# Substitutions in a nanobody directed at a DNA polymerase V subunit

The target is the autoproteolytic subunit of translesion error-prone DNA polymerase V from Alphaproteobacteria, possibly a single domain of it.

Target sequence: MLDSISYIGPIHSGLALSLPLAPSKVHCGFPSAAEDWLEDKLDLNQKLIKSPSSTFLFRVEGESMTGVGINDGDLLIVDRSIMPKHGKVVVAMVGGDMTVKRLNLKSNPPQLDPANPHFKSITEEFTVWGVVTSSITEL

Starting nanobody (VHH): EVQLVESGGGLVQAGGSLGLSCSASGLSFSRSLFGWYRQAPGKQREFVARISNVGFARYADTVKGRFTISRDNAKNTVYLQMNSLKPEDTAVYYCSSIYDGGQEYWGQGTLVTVSS

Computed backbone of the complex, before any changes:
């Protein structure tokens, strides 16, 4: 267990911030009617945070989940109201430490699997703290 | 108010089987770790089994292979199936929970007597 996550805190709401969402036809690389994409708006907090009172932020410290696009330094949005199911990416407690892994309920006993072949599965006792719904990578 | 209510205790002959249940109310069942402990007359309470919120079970060495802990989140109920019972298993069995804040809760216990 050579990686970890750092708890940041609960989700804190500020003023709503709706940003333009580009329409899908902009994927062609040439705007044909620039105002088409200005008709849709998105508030990232509303998009990504379904249950604010049960949602928390963590910082990733390690590389065990790079195979699912979770990189060192990323933010994780973690929702404690979601029932953990097989295959979900979860924050789990193992021996007093918190980690992010994929939940494997098809093994007996259950285990925690990395998404990186250089890391080993965790077969020690664990509890699931919450389900990861999003990760945010700053470039 | 949190309540843990055990049931299923009784008298059983050695080699027999008995199933215990623990109904939980007043807490978030899906966030709680549950366990069974037992206390024989004149002895300290000892760990028997526990089960995490995703079904990871752990057992005391003295019961491993004979006892099975399980949980049903839909019924807010924890179970202890006890097989191949021995007179040494005679005790009051307690259901316990650790809620997501470290708060511990205990039931009143159910007596299991294993006769030779």
């Amino acid at each position: 267990m050579l990686d970890s996550i750092s708890y940041i805190g609960p989700i804190h709401s500020g003023l709503a911030l709706s940003l333009p969402l580009a329409p899908s036809k902009v994927h062609c690389g040439f705007p044909s009617a620039a105002e088409d994409w200005l008709e849709d708006k998105l508030d990232l907090n509303q998009k990504l945070i379904k249950s604010p009172s049960s949602t928390f932020l963590f910082r990733v410290e390690g590389e065990s989940m790079t195979g699912v696009g979770i990189n060192d330094g990323d933010l994780l949005i973690v929702d404690r109201s979601i029932m953990p199911k097989h295959g979900k990416v979860v924050v789990a407690m193992v021996g007093g430490d918190m980690t992010v892994k994929r939940l494997n309920l098809k093994s007996n006993p259950p285990q925690l699997d990395p998404a990186n072949p250089h890391f080993k599965s965790i077969t020690e006792e664990f509890t699931v703290w919450g389900v990861v719904t999003s990760s945010i990578t700053e470039l | 108010e949190v309540q843990l209510v055990e049931s299923g205790g009784g008298l059983v002959q050695a080699g027999g089987s008995l199933g215990l249940s623990c109904s939980a109310s007043g807490l978030s069942f899906s966030r709680s770790l549950f366990g069974w402990y037992r206390q024989a007359p004149g002895k300290q309470r000892e760990f028997v089994a526990r089960i995490s919120n995703v079904g990871f079970a752990r057992y005391a060495d003295t019961v491993k292979g004979r006892f099975t802990i399980s949980r049903d989140n839909a019924k807010n109920t924890v179970y202890l199936q006890m097989n191949s019972l021995k007179p040494e298993d005679t005790a009051v069995y307690y259901c316990s929970s650790i809620y997501d804040g470290g708060q511990e809760y205990w039931g009143q216990g159910t007596l299991v007597t294993v006769s030779s």

The site spans target strand residues M93, L103 and T127 to W129, and loop residues R80, P84, L105, P109, P110 and T123 to F126. Numbering is sequential along each chain and follows no antibody scheme. All structures and binding outcomes here are computed, with no affinity measurements behind them.

Initially, the nanobody's CDR2 supplies most contacts. Its R50 and R58 form salt bridges with target E125, N53 hydrogen-bonds to the target's V128 backbone, and V54 rests against target P84, F126 and V128. Binder F56 lies across target P109, P110 and E124 to F126. Target R80 pairs with D100 of CDR3 but also sits near the like-charged R31 of CDR1.

Each trial makes substitutions in the working design, the best nanobody so far.

## Trial 1

With S30->N, R31->H, V54->Y and D100->Q, predicted binding is about unchanged, and the starting design stays. H31 replaces the charge clash at target R80 with packing and a backbone hydrogen bond. Q100 trades the salt bridge for hydrogen bonds to target R80 and V128, and touches W129. Y54 reaches further, to target L105 and P110, while N30 makes no lasting contact. However, the nanobody shifts and its F56 leaves target E124 to F126, so gains and losses may cancel.

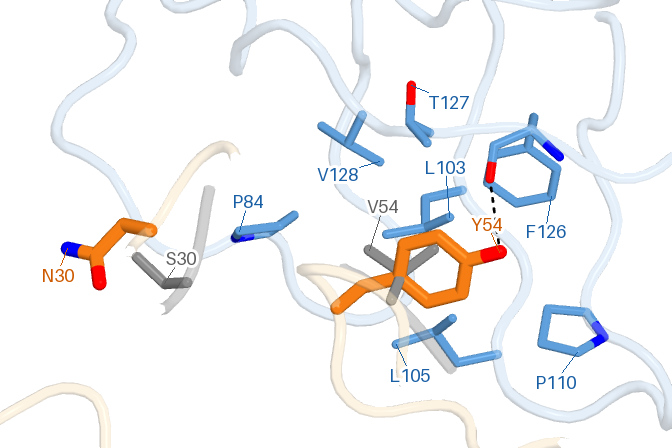
V54->Y and S30->N near target P84, L105, P110 and F126, with old side chains gray, new ones orange and target residues blue. Here and below, any dashes link polar atoms that lie close in one sampled model; the text goes by what most predictions agree on, which may be fewer bonds.

## Trial 2

The pair F34->L and D100->W comes out behind in the prediction. Binder F34 has no steady contact to lose, whereas tryptophan at 100 cannot keep the salt bridge to target R80. The variant cannot be placed reliably, so that explanation is tentative.

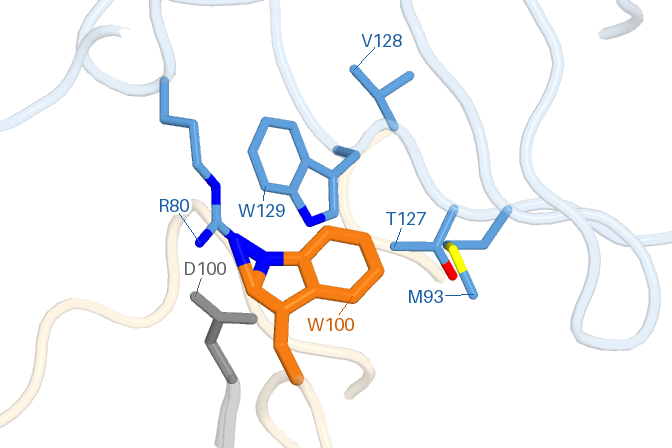
D100->W beside target R80, M93 and W129.

## Trial 3

For S30->I, F56->L and D100->S, the predicted effect is negative. Binder S30 only grazes target M83, but the other substitutions remove the aromatic ring beside target P109 and P110 and the acid facing R80. Either loss could matter, and the new binding geometry is uncertain.

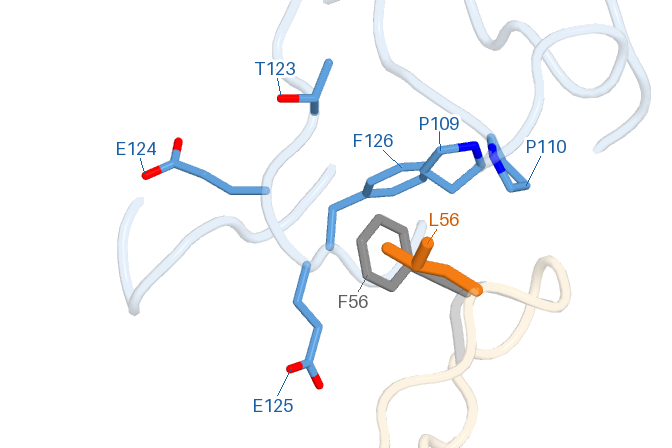
F56->L near target P109, P110 and F126.

## Trial 4

After S52->D, G55->N, F56->Y and D100->T, computed binding goes down, with no dependable model of the complex. Aspartate at 52 adds negative charge near target E125, and threonine at 100 cannot form the salt bridge to target R80. Tyrosine keeps a ring at 56, but its own effect cannot be separated.

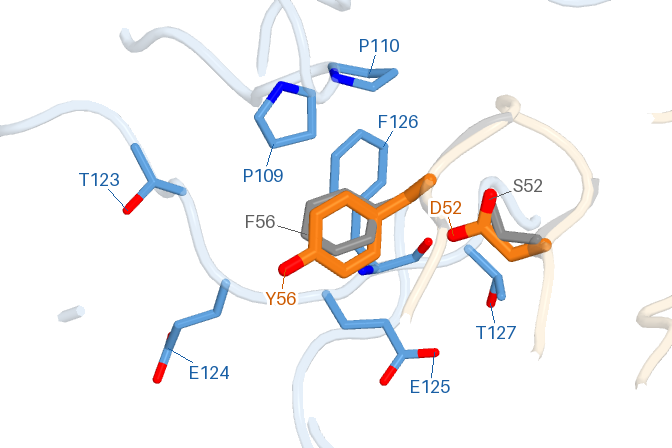
F56->Y and S52->D, overlaid on the earlier design's pose, near target P110, E125 and F126.

## Trial 5

Combining R31->K, G55->F, F56->L and D100->W reduces predicted binding. Lysine keeps a positive charge near target R80, while the acid that paired with it disappears. A ring at binder position 55, beside target P110, apparently does not make up for the other changes, though the variant's contacts are unresolved.

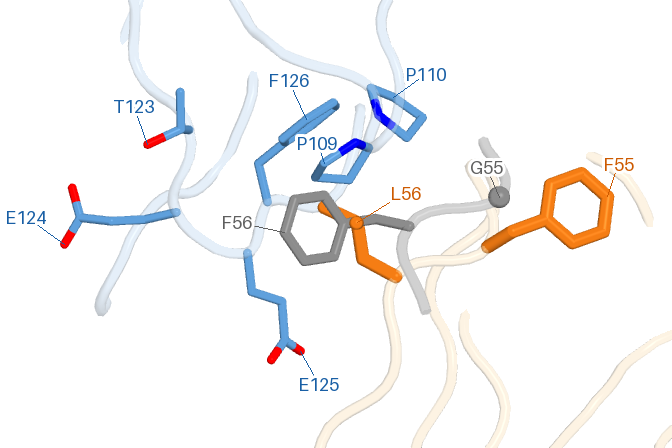
F56->L and G55->F beside target P109, P110 and F126.

## Trial 6

The set R31->H, L33->T and R58->K comes out far ahead in the prediction and becomes the working design. H31 lies against target R80 and hydrogen-bonds to both its backbone and side chain. T33, like the leucine before it, only brushes target T127, and K58 touches target E125 without the former salt bridge.

Replacing a repelling arginine with a mostly neutral histidine is a plausible source of the gain, although it is not isolated. H31 brings no net benefit in trial 1, where F56 is partly displaced.

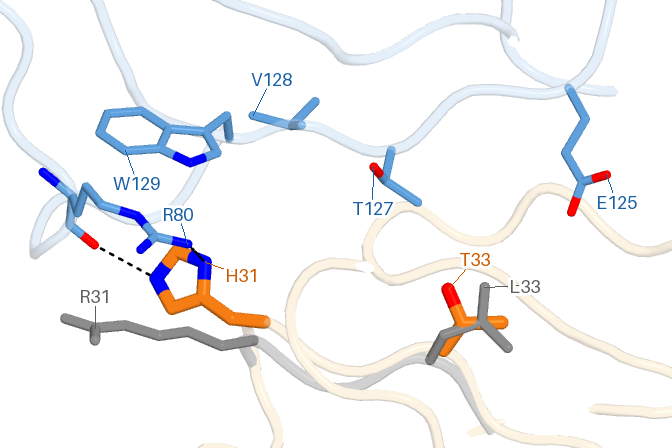
R31->H and L33->T near target R80, T127 and V128.

## Trial 7

With F56->L, Y99->Q and D100->E, computed binding goes down sharply, and the nanobody's placement is uncertain. Binder Y99 has only marginal contact with target R80, and glutamate preserves the charge at 100. Suspicion therefore falls on position 56, where leucine lacks the flat face that suits the target's prolines.

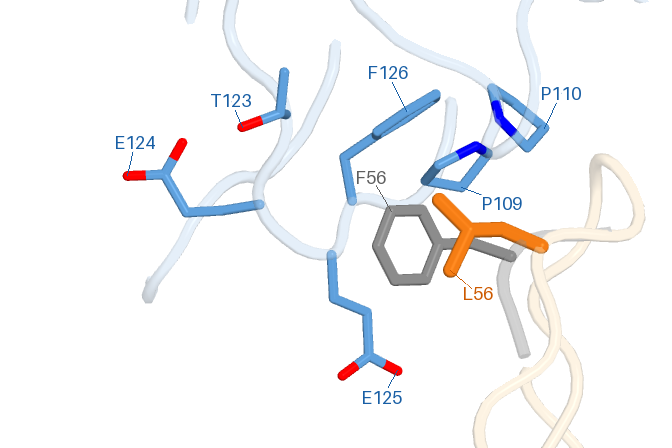
F56->L against target P109, P110 and E124 to F126.

## Trial 8

The predicted effect of N53->R and F56->Y is strongly negative. A long arginine may not reproduce the asparagine's hydrogen bond to the target's V128 backbone, and tyrosine adds a hydroxyl that the patch around target P110 may not accommodate. No reliable complex emerges to distinguish these possibilities.

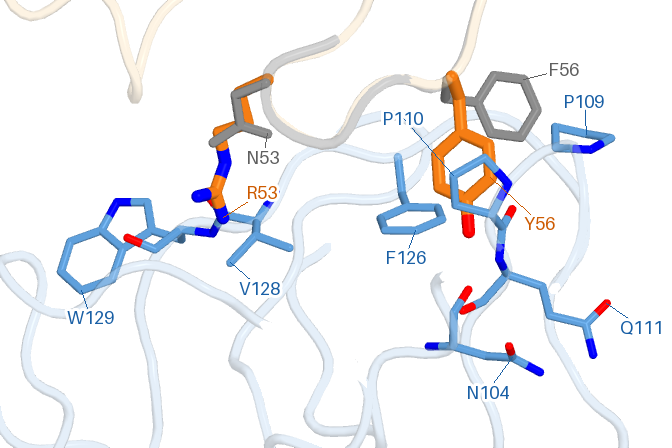
F56->Y and N53->R, overlaid on the earlier design's pose, near target P109, P110, F126 and V128.

## Trial 9

Together, S52->T and D100->Y come out behind in the prediction. T52 keeps serine's hydrogen bond to the target's F126 backbone and adds packing along E125 to T127. Y100 touches target M93 but gives up the salt bridge to R80, which also loses its side-chain hydrogen bond with binder H31. These polar losses probably outweigh the added packing.

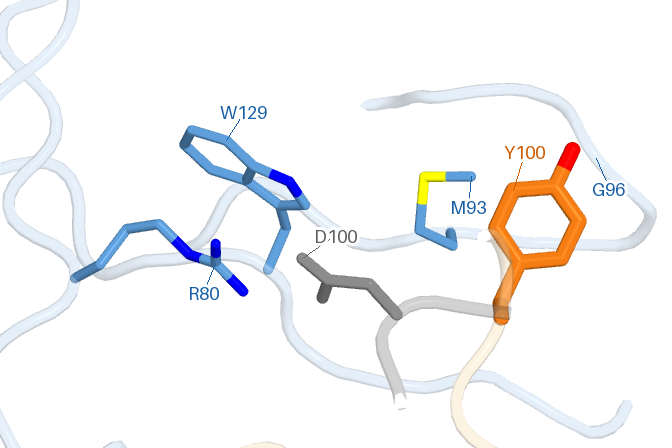
D100->Y among target R80, M93 and W129.

## Trial 10

When N53->D and F56->N are combined, predicted binding is greatly reduced. Aspartate lacks the amide that can donate a hydrogen bond to the target's V128 backbone, and a small polar asparagine is a poor match for target P109, P110 and F126. Both explanations are inferences, since the variant's position on the target is unsettled.

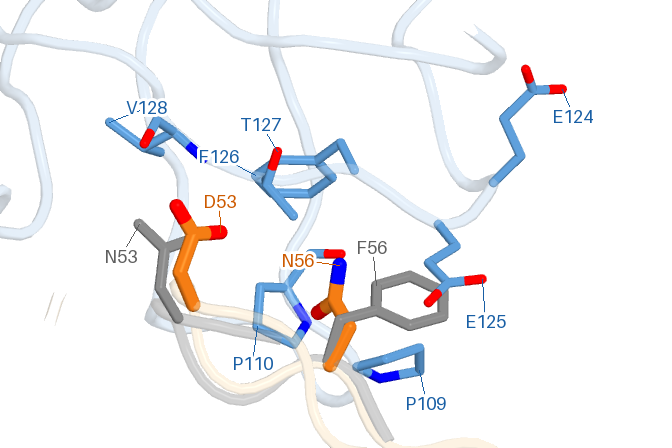
F56->N and N53->D, overlaid on the earlier design's pose, near target P110, F126 and V128.

## Trial 11

The substitutions H31->W and G55->L come out far behind in the prediction. W31 keeps the backbone hydrogen bond to target R80 and spreads onto P84 and V128 to G130, but loses the bond to R80's side chain. L55 hardly meets target P110, and binder V54 gains contact with target L103. The contacts do not explain so large a decline.

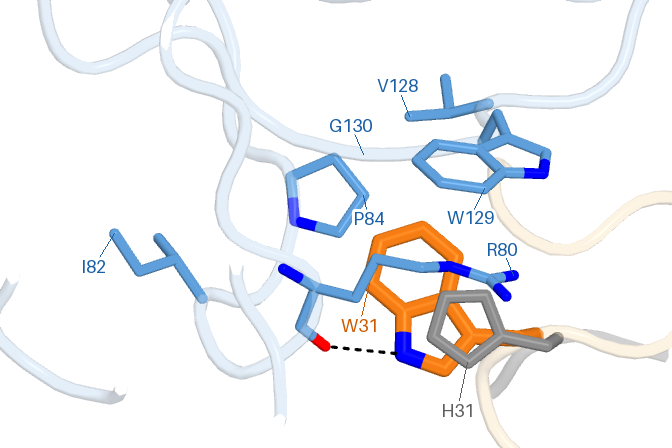
H31->W near target R80, P84 and V128 to G130.

## Trial 12

With S28->D and E104->Q, predicted binding is improved, and both enter the working design. Neither position, in CDR1 and CDR3 respectively, holds a contact with the target before or after. Binder H31 even loses its side-chain hydrogen bond to target R80, so that bond seems dispensable. The contacts leave the gain unexplained.

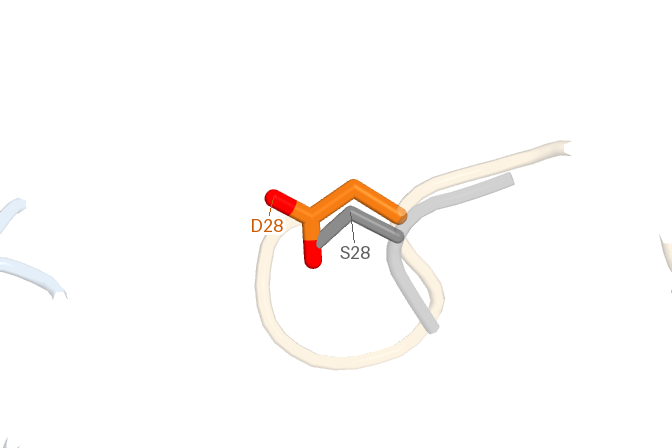
S28->D, with no target residue near enough to be drawn.

## Trial 13

For G55->R and D100->E, computed binding holds roughly level, and neither is adopted. E100 keeps the salt bridge to target R80 and adds packing and a hydrogen bond with W129. R55 only skims target P110, while binder N53 gains contact with target T127. Glutamate appears tolerated, making it a less likely cause of the decline in trial 7.

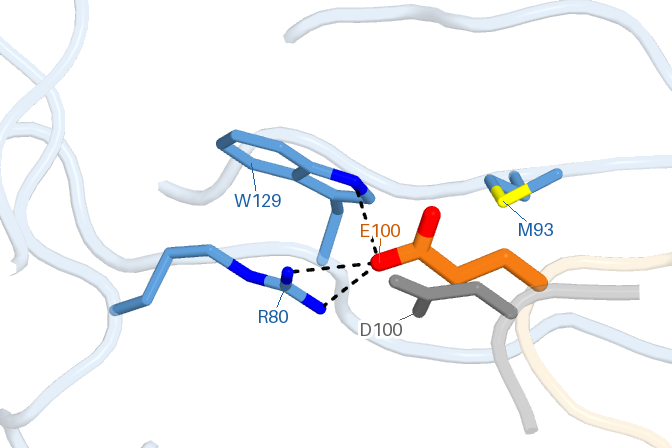
D100->E near target R80, M93 and W129.

## Trial 14

After S52->T, G55->A, I98->K and Y99->L, computed binding goes up, and the working design takes all four. T52 again keeps the backbone hydrogen bond to target F126 while fitting against E125 to T127. A55 remains marginal at target P110, K98 has no steady contact, and L99 gives up a hydrogen bond that Y99 by now makes to target R80. Threonine's extra methyl group may help here, with D100 retained, unlike in trial 9.

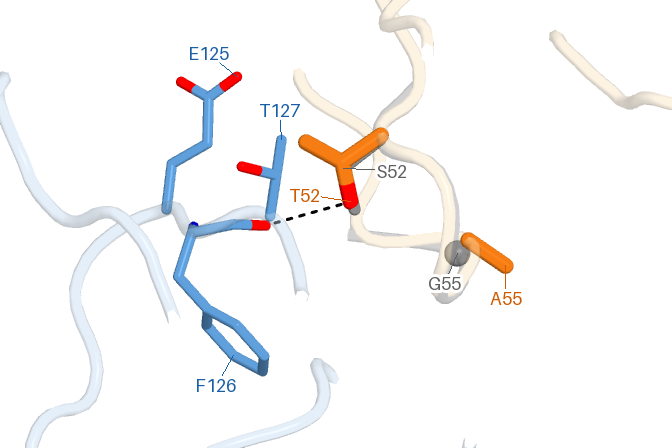
S52->T and G55->A beside target E125, F126 and T127.

## Trial 15

The combination T33->L, A55 retained, F56->G and G101->S has a negative predicted effect and is not kept. Glycine at 56 leaves only a faint contact with target P110, and binder T52 loses its packing and hydrogen bond with target F126. L33 and N53 gain contact with target T127, while S101 loses glycine's slight touch on target M93. The ring at 56 seems to support neighboring contacts as well as its own.

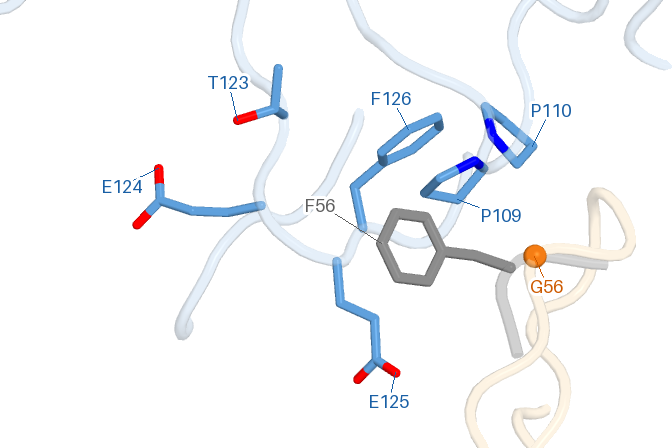
F56->G near target P109, P110 and E124 to F126.

## Final design

The best design is that of trial 14, which also carries the substitutions of trials 6 and 12. Its predicted binding is far better than the starting nanobody's, and its interface is modelled with confidence.

Final nanobody: EVQLVESGGGLVQAGGSLGLSCSASGLDFSHSTFGWYRQAPGKQREFVARITNVAFAKYADTVKGRFTISRDNAKNTVYLQMNSLKPEDTAVYYCSSKLDGGQQYWGQGTLVTVSS

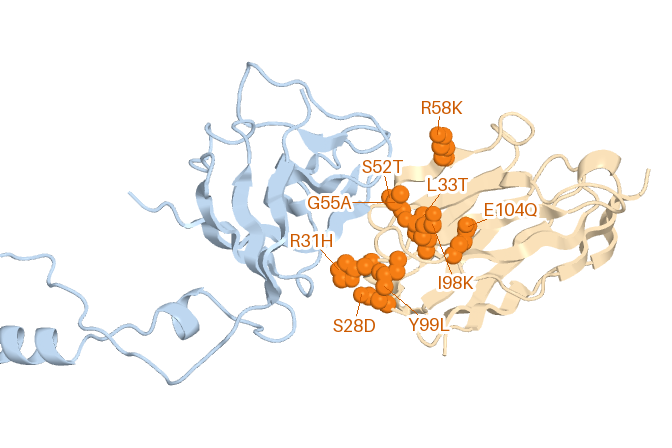
The final complex, with the target pale blue, the binder pale orange and side chains that differ from the start as orange spheres.

## What the target wants from a binder

The predictions favor a CDR2 that lies closely along target E125 to V128. Binder R50 supplies a positive charge for E125, T52 and N53 offer compact polar groups to the backbone of F126 and V128, and V54 provides a small hydrophobic contact. They also favor phenylalanine at 56, against target P109, P110 and F126. Every variant replacing it falls behind, although each carries other substitutions.

At target R80, the predictions favor histidine at binder position 31 and an acid at 100, with glutamine there possibly tolerated. They argue against a positive charge or tryptophan at 31, aromatic or short neutral side chains at 100, and replacing N53. These preferences all come from combined substitutions, and additional contacts alone do not ensure better predicted binding.